# Shaping a minibinder for a bacterial glutamine amidotransferase

An arginine projects from one of the helices of our target, a bacterial glutamine amidotransferase, offering both a positive charge and a long stem to pack against. The site also takes in aromatic loop residues and several strands. The structures and binding effects described here may be plausible, but all are computed and none is measured.

The target sequence: MDDRVTQFVQQHEIPFQILRPFAGDALPSDDAEIGASVIYGGSFNVYEEEKYPFLHEENRWIESCLKREIPLLGICQGAQSIARVLGAFAGPLPEERCEFGSYPIVPTEAGSAYFPEKLFVPESHYHEFHIPAGAERLAYSENFERQAMKYGKNAYAFQFHPELTPEGFKRLQKRNTHLYAMPGSQGAEEQNKALLQHDEAMETWLESFMRIFLSDLLEEK

The starting binder, of 64 residues: TEAAIARLRRLAEEGRPFREEIDVFLASGRSAEVLEALDEIDEEYGPPDPVRYRSRLVIFRRRR

A model of the two together, with the target as the first chain:
Amino acid sequence: MDDRVTQFVQQHEIPFQILRPFAGDALPSDDAEIGASVIYGGSFNVYEEEKYPFLHEENRWIESCLKREIPLLGICQGAQSIARVLGAFAGPLPEERCEFGSYPIVPTEAGSAYFPEKLFVPESHYHEFHIPAGAERLAYSENFERQAMKYGKNAYAFQFHPELTPEGFKRLQKRNTHLYAMPGSQGAEEQNKALLQHDEAMETWLESFMRIFLSDLLEEK
Amino acid sequence: TEAAIARLRRLAEEGRPFREEIDVFLASGRSAEVLEALDEIDEEYGPPDPVRYRSRLVIFRRRR
Repeated sequence: MDDRVTQFVQQHEIPFQILRPFAGDALPSDDAEIGASVIYGGSFNVYEEEKYPFLHEENRWIESCLKREIPLLGICQGAQSIARVLGAFAGPLPEERCEFGSYPIVPTEAGSAYFPEKLFVPESHYHEFHIPAGAERLAYSENFERQAMKYGKNAYAFQFHPELTPEGFKRLQKRNTHLYAMPGSQGAEEQNKALLQHDEAMETWLESFMRIFLSDLLEEK
Repeated sequence: TEAAIARLRRLAEEGRPFREEIDVFLASGRSAEVLEALDEIDEEYGPPDPVRYRSRLVIFRRRR
């Protein structure tokens, strides 16, 4: 795992476990030792639980984390799953468009506690999520009004990919070439320039956010 | 099972969305051999899979 979330927890020696619910990995029922969870993205539509029953397992885990106030972060599809579990819409837009590349996000007034006035983030998505009742929108982009939200004490959902390194994004460029034909996509040359230009700020921002998100675990020394 | 593995490799070579690879795995009845082939494809395309390739969940545990 070369993503920045994994790098952070390895650097700080936080014990972690990676699970693949699609493969039938059991989610732990003994959660006395659970200090936080991150639900990464994928290529699944969050509303297709009947076709992909493992999404029910992910949704039950989300519900459990929310009820017990276990720190929870959803990224991309994971963010959409959190919004859906909380009763908000997550899915396709009326008019197809995407973000594929490096895009600026801007904080709301509430989001100014978490985000600078402008942050360029890696994006690879064509679905959205709405803000559920009881949640607070933290950021938006020019073409997508909802880029980040917070629910309760310690649940977060990000449409963008703060975990991706430039190398991680290159793998998406090889595997998701169809996104280049969608409205809103950047070209590969523009992506390469912008991702390199903004990578240090993205890394610095994620380090800062992870210290907030995992503050309890970092204090357990 | 062999036909499923050959299909996975073609999908990966063609750069198809990862959902299609998972569809093959699920249609195989979650075959252990097909899952191993998915892991081999991940190795072939670079270091351990980043978030975007497959749905996954990470749990951080309290220290003892």

Each candidate is compared with the parent sequence, the best design up to that point.

## 1. What does Ser31Arg do in a binder loop?

Predicted affinity is lower. Ser31 has no stable contact with the target, and the arginine version yields no reliable binding pose. No lost contact explains the result.

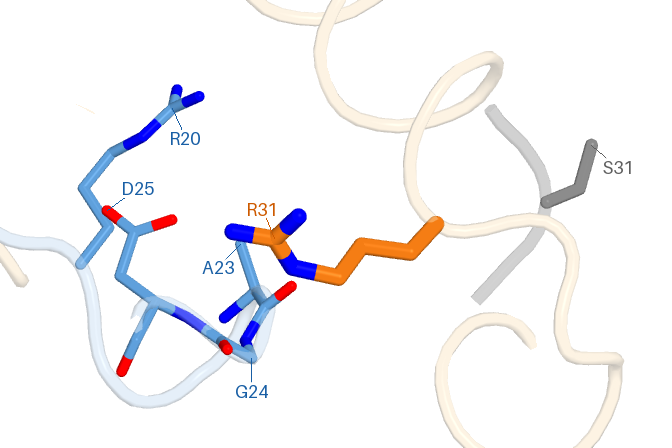
Ser31Arg near target Arg20, Ala23, Gly24 and Asp25, with the old side chain gray, the new one orange and target residues blue. Only one of the repeated predictions is pictured each time, with dashes for its possible hydrogen bonds; only those that persist from model to model count as bonds in the text.

## 2. How does Phe25Leu + Arg62Tyr fare?

Predicted binding is greatly reduced, and the binder cannot be placed with confidence. In the parent, Phe25 of the second helix rests on target Phe22 and Ala23, while Arg62 in the tail forms a salt bridge with target Glu220. Shrinking the first or removing the charge of the second could be responsible.

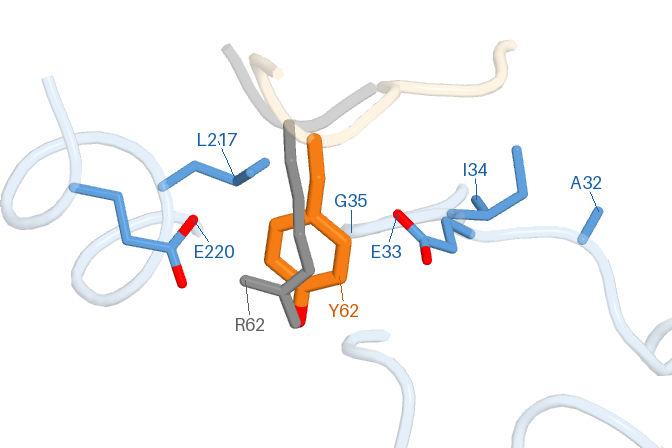
Arg62Tyr beside target Glu33, Leu217 and Glu220.

## 3. What follows from Ser55Ala, just before the binder's strand?

This change is expected to enhance affinity, and it enters the parent sequence. Ser55 lay against target Phe44; Ala55 instead makes a backbone hydrogen bond with target Tyr40. The pose shifts: binder Arg56 gives up that Tyr40 bond and takes over the pairing with target Leu19 from binder Leu57. The strand appears to slide by one residue, perhaps into a better fit.

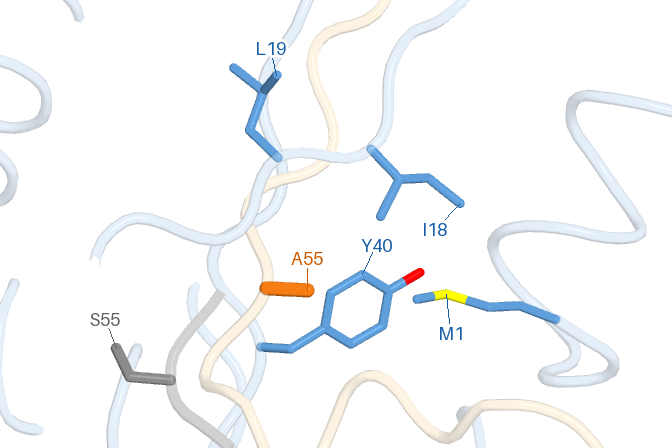
Ser55Ala with target Met1, Ile18, Leu19 and Tyr40.

## 4. What about Val51Phe + Arg54Gly in the same loop?

Predicted affinity is higher, so both are carried forward. Val51 touched target His161, whereas the larger Phe51 reaches the hydrophobic target residues Leu164 and Leu172. Gly54 sheds the arginine's side-chain contacts but keeps its backbone bond to target Gly41. Better hydrophobic packing is a plausible cause, though neither change is tested alone.

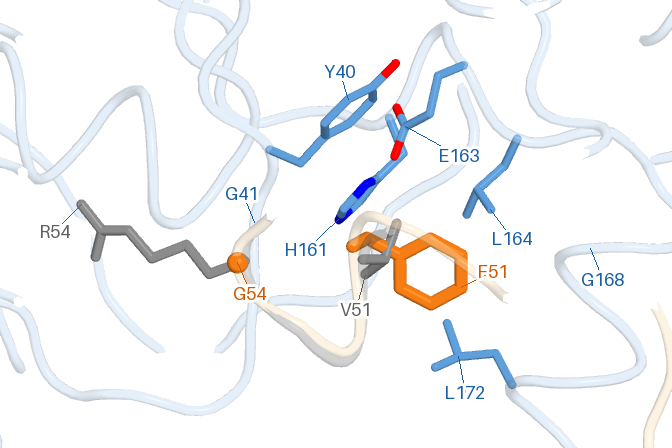
Val51Phe and Arg54Gly among target Gly41, His161, Leu164 and Leu172.

## 5. How do the helices respond to Phe18Tyr + Leu35Val?

Predicted binding is sharply reduced. Tyr18 leans on target Arg175, which Phe18 only grazed, but the shorter Val35 loses the leucine's contact with target Phe22. Binder Tyr45 also leaves target Lys174 and Arg175. These losses may outweigh the gain.

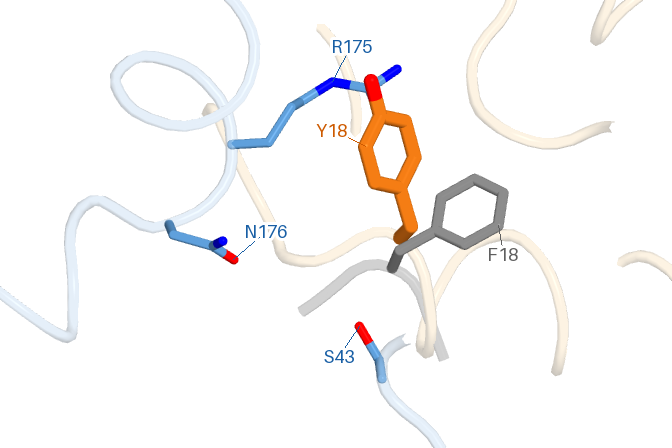
Phe18Tyr near target Ser43, Arg175 and Asn176.

## 6. What happens with Ser31Arg + Arg61Pro?

Predicted affinity is far lower, with no dependable pose. The parent's Arg61, in the tail, has a backbone bond to target Glu33 and a salt bridge to target Glu220. Proline cannot form that bridge, but Ser31Arg unsettled the pose alone, so the proline's share is unclear.

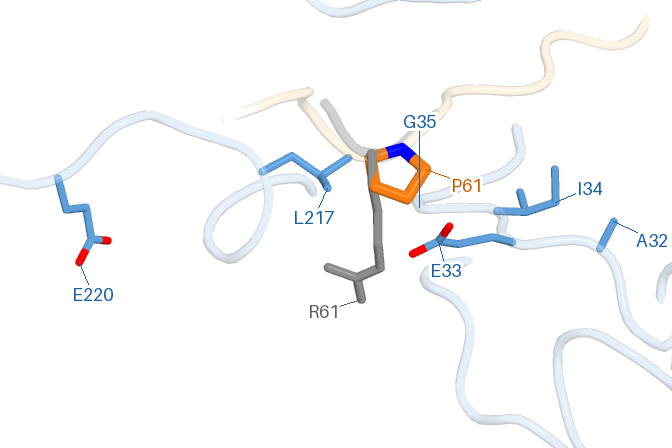
Arg61Pro beside target Glu33, Gly35, Leu217 and Glu220.

## 7. Where does Tyr45Phe + Arg52Tyr lead?

The pair is expected to reduce affinity. Phe45, in the third helix, keeps the tyrosine's packing on target Lys174 and Arg175. Replacing loop residue Arg52 removes a positive charge near target Arg175, but Tyr52 finds no lasting partner. Binder Asp42 also loses its salt bridge to that arginine, which may offset any relief from repulsion.

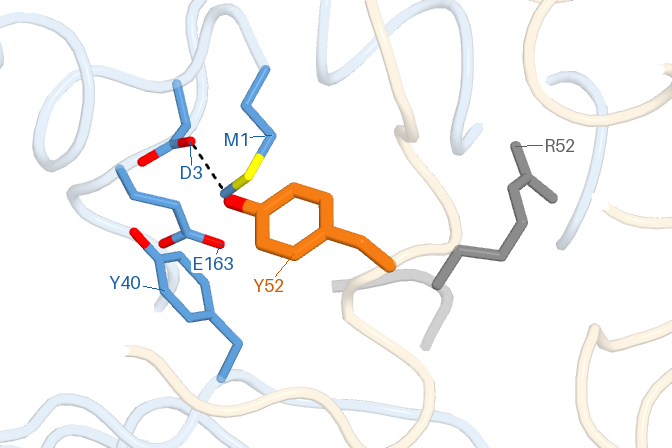
Arg52Tyr with target Met1, Asp3, Tyr40 and Glu163.

## 8. What is the effect of Pro47Met after the third helix?

Predicted binding is much reduced. Pro47 touched target Asp2 and hydrogen-bonded through its backbone to target Arg171. Met47 lies on target Arg175 instead, the pose shifts, and binder Tyr45 and Leu35 lose packing. Proline's rigid ring probably helps hold this loop in shape.

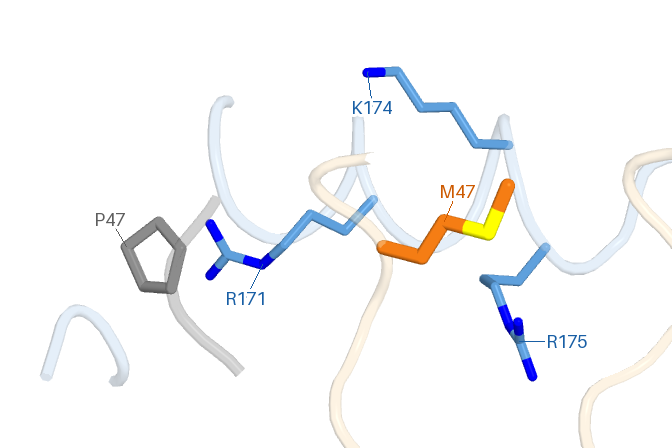
Pro47Met near target Arg171, Lys174 and Arg175.

## 9. How does Tyr45Leu + Val58Ser compare?

Predicted affinity is much lower, and no convincing pose emerges. Tyr45 laid its ring against target Lys174 and Arg175, while Val58 in the strand packed on target Pro28 and Ile34. Serine is more polar than valine and less inclined to form strands, though the lost ring could matter too.

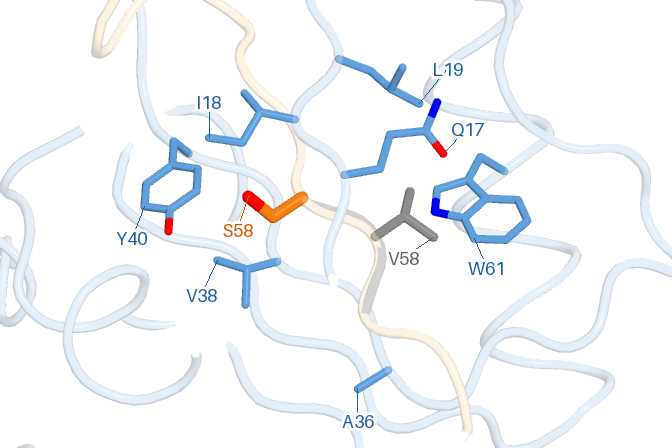
Val58Ser beside target Gln17, Ile18, Leu19 and Val38.

## 10. What comes of Phe18Tyr + Leu35Val + Arg56Ala?

The trio is expected to reduce affinity severely. Tyr18 only brushes the target, and Val35 again loses target Phe22. Ala56 keeps the strand's bond to target Leu19, but gives up the salt bridge to target Glu58 and packing on target Leu27, Ile39 and Trp61. The first two changes already fared badly together, so the alanine's cost is uncertain.

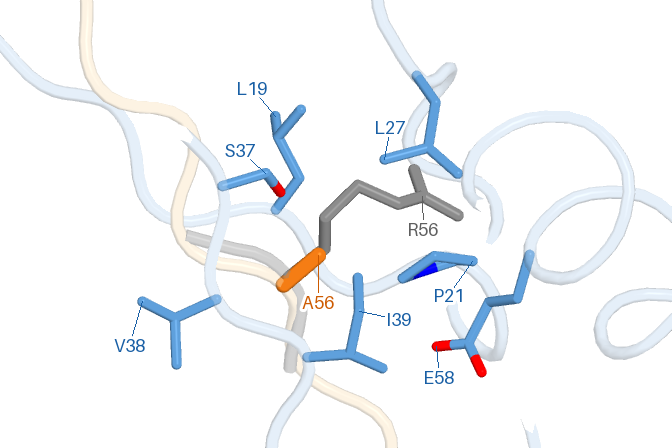
Arg56Ala facing target Leu19, Leu27, Ile39 and Glu58.

## 11. And Pro47Met + Asp49Pro + Arg56Ala?

Predicted binding is reduced. Met47 touches target Arg171 without the proline's backbone bond, Pro49 forfeits the aspartate's salt bridge to that arginine, and Ala56 again loses target Glu58. Yet the drop is smaller than with Pro47Met alone, so the effects do not simply add up.

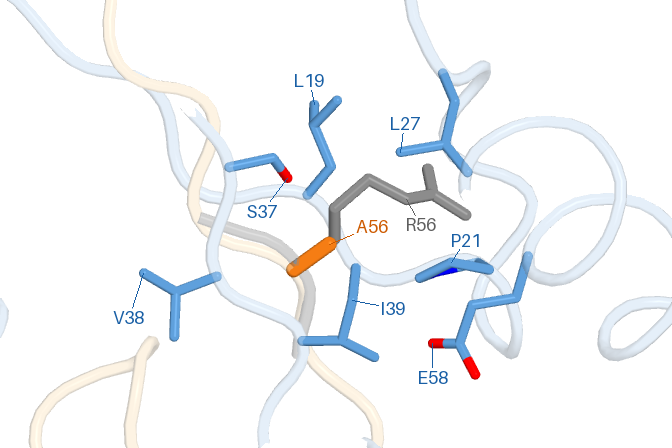
Arg56Ala near target Pro21, Leu27, Ile39 and Glu58.

## 12. What does Arg16Gln + Pro47Tyr bring to the loops?

Predicted affinity is lower. Binder position 16 only skims target Arg175 with either side chain. Tyr47 loses the proline's contacts with target Asp2 and Arg171, and the pose moves. This again suggests a structural role for Pro47.

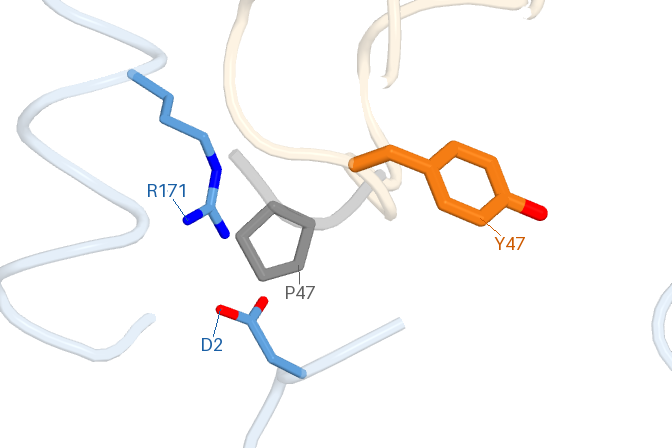
Pro47Tyr with target Asp2 and Arg171.

## 13. How does Phe60Arg play out just past the strand?

The change is expected to reduce affinity. Arg60 keeps the backbone bond to target Pro15 and adds a hydrogen bond to target Gln17, but loses the ring's packing on target Phe16, Pro28 and Glu33. A broad nonpolar surface seems more useful here than a polar bond.

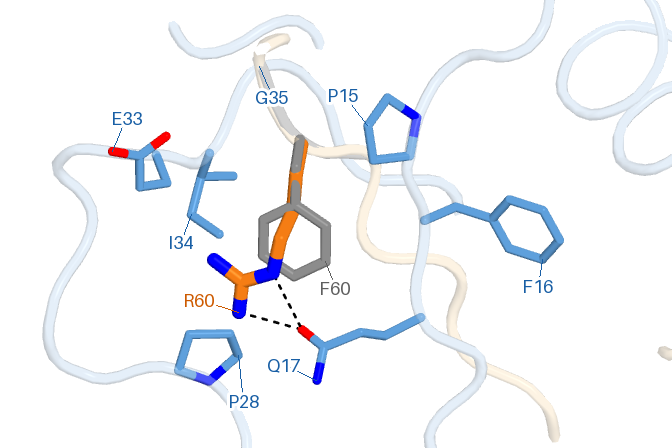
Phe60Arg among target Pro15, Phe16, Gln17, Pro28 and Ile34.

## 14. What results from Phe18Tyr + Glu21Leu + Arg61Pro?

Predicted binding is improved, and all three join the parent sequence. Tyr18 settles against target Arg175, while Leu21 in the same helix drops the glutamate's salt bridge to it. Pro61 trades the bridge to target Glu220 for packing along target Glu33, Ile34 and Gly35. Elsewhere, binder Tyr53 gains contacts with target Ile18 and Arg20.

No single change can take the credit. Phe18Tyr and Arg61Pro both appeared in weaker candidates, so their company evidently matters.

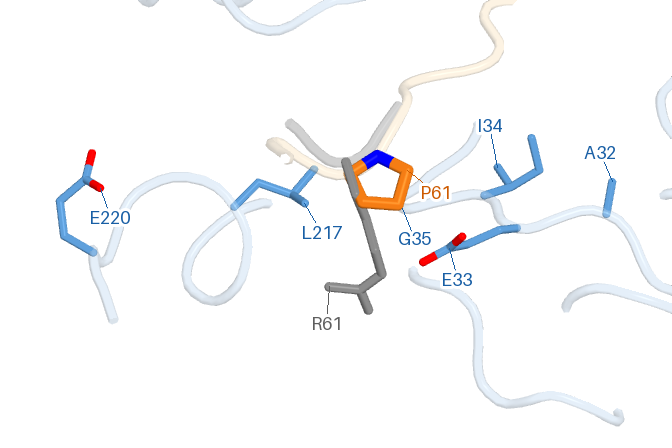
Arg61Pro alongside target Glu33, Ile34, Gly35 and Glu220.

## 15. What do we get from Leu26Ile + Arg56Glu?

Predicted affinity is far lower. Ile26, in the second helix, preserves the leucine's contact with target Tyr52. Glu56 puts a negative charge beside target Glu58, where arginine made a salt bridge, and loses hydrogen bonds to the backbone of target Tyr40 and Gly41. Charge reversal is the likelier cause.

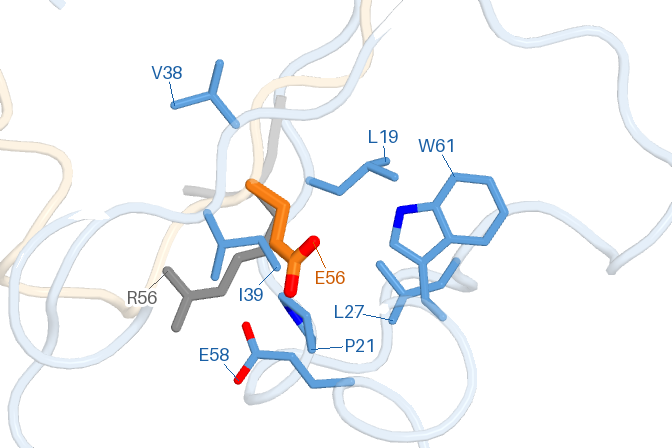
Arg56Glu facing target Leu19, Ile39 and Glu58.

## 16. How does Tyr18Glu sit in the second helix?

Predicted binding is essentially unchanged, and the parent keeps Tyr18. Glu18 replaces the ring's packing on target Arg175 with a salt bridge and also touches target Ser43. The two ways of engaging arginine seem roughly equivalent here.

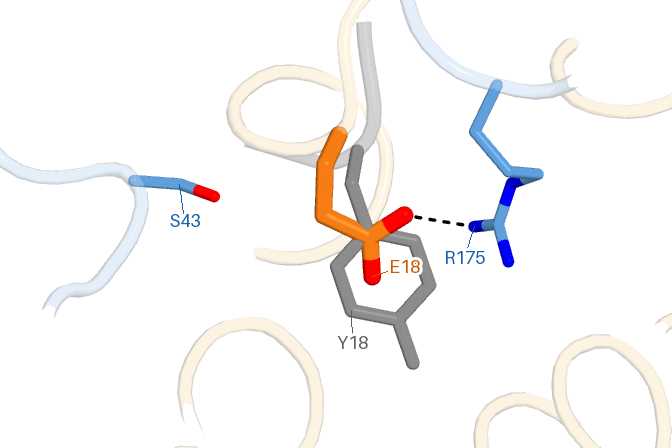
Tyr18Glu beside target Ser43 and Arg175.

## 17. What happens under Pro50Leu + Pro61Leu?

Predicted binding is greatly reduced. Leu50 stays on target Met1 and Tyr40 but swaps target Asp3 for Ile18. Leu61 leaves target Glu33, Ile34 and Gly35 for Pro15. Both changes loosen the backbone, which may make the bound shape harder to hold.

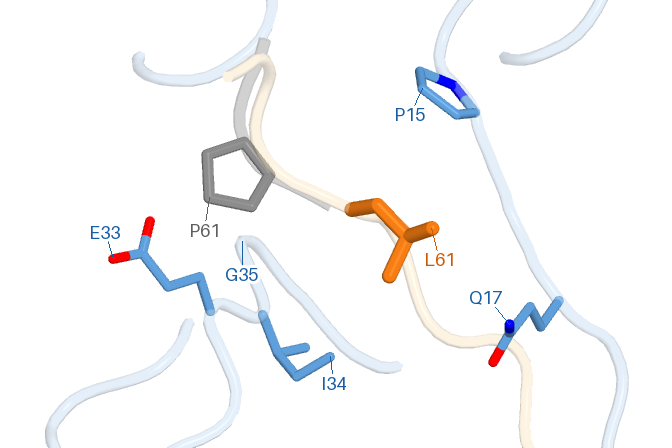
Pro61Leu with target Pro15, Glu33, Ile34 and Gly35.

## 18. What does Arg30Gln do in the loop between helices?

Predicted affinity is about the same, so Arg30 stays. Gln30 keeps the hydrogen bond to the backbone of target Phe22 while losing contact with target Gly24. The positive charge appears dispensable.

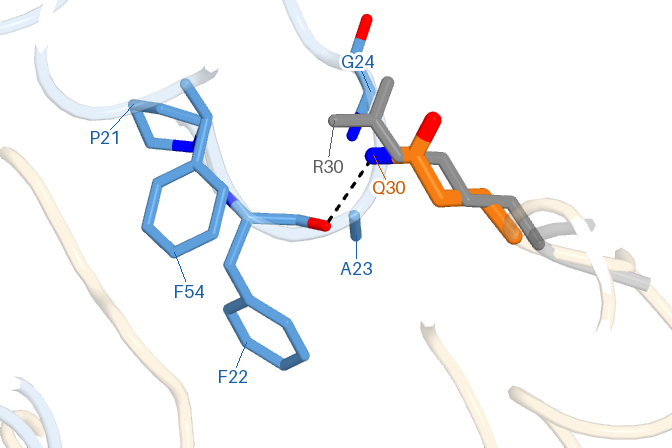
Arg30Gln near target Phe22, Ala23 and Gly24.

## What this target asks of a binder

The best design is candidate 14, which carries Phe18Tyr + Glu21Leu + Val51Phe + Arg54Gly + Ser55Ala + Arg61Pro. Its modelled interface is confident, and its predicted affinity is far higher than at the start.

Its sequence: TEAAIARLRRLAEEGRPYRELIDVFLASGRSAEVLEALDEIDEEYGPPDPFRYGARLVIFPRRR

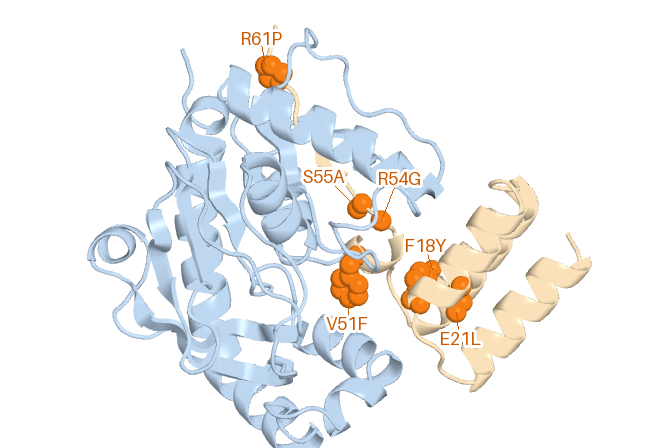
The final complex, with the target pale blue, the binder pale orange and side chains that differ from the start as orange spheres.

The predictions favor a binder strand that pairs with the target backbone at Gln17, Leu19, Ala36 and Val38. Along it, they favor hydrophobic side chains at binder positions 57 to 59, followed by the Phe60 ring, and arginine at position 56 to meet target Glu58. The preceding loop does well with alanine at 55, Phe51 against target Leu172 alongside Gly54, and Pro47 and Asp49 near target Arg171.

On the binder's helices, Ile22, Phe25, Leu35 and Leu38 cover target Phe22 and Ala23, and Tyr45 lies on target Arg175. Position 18 can meet that arginine with tyrosine or glutamate, while loop position 30 accepts arginine or glutamine.

The predictions argue against arginine at binder positions 31 and 60, and against replacing Pro47. On evidence from combined changes only, they also discourage a negative charge at 56, smaller side chains at 25, 35 and 58, and swapping Pro50 and Pro61 for leucine.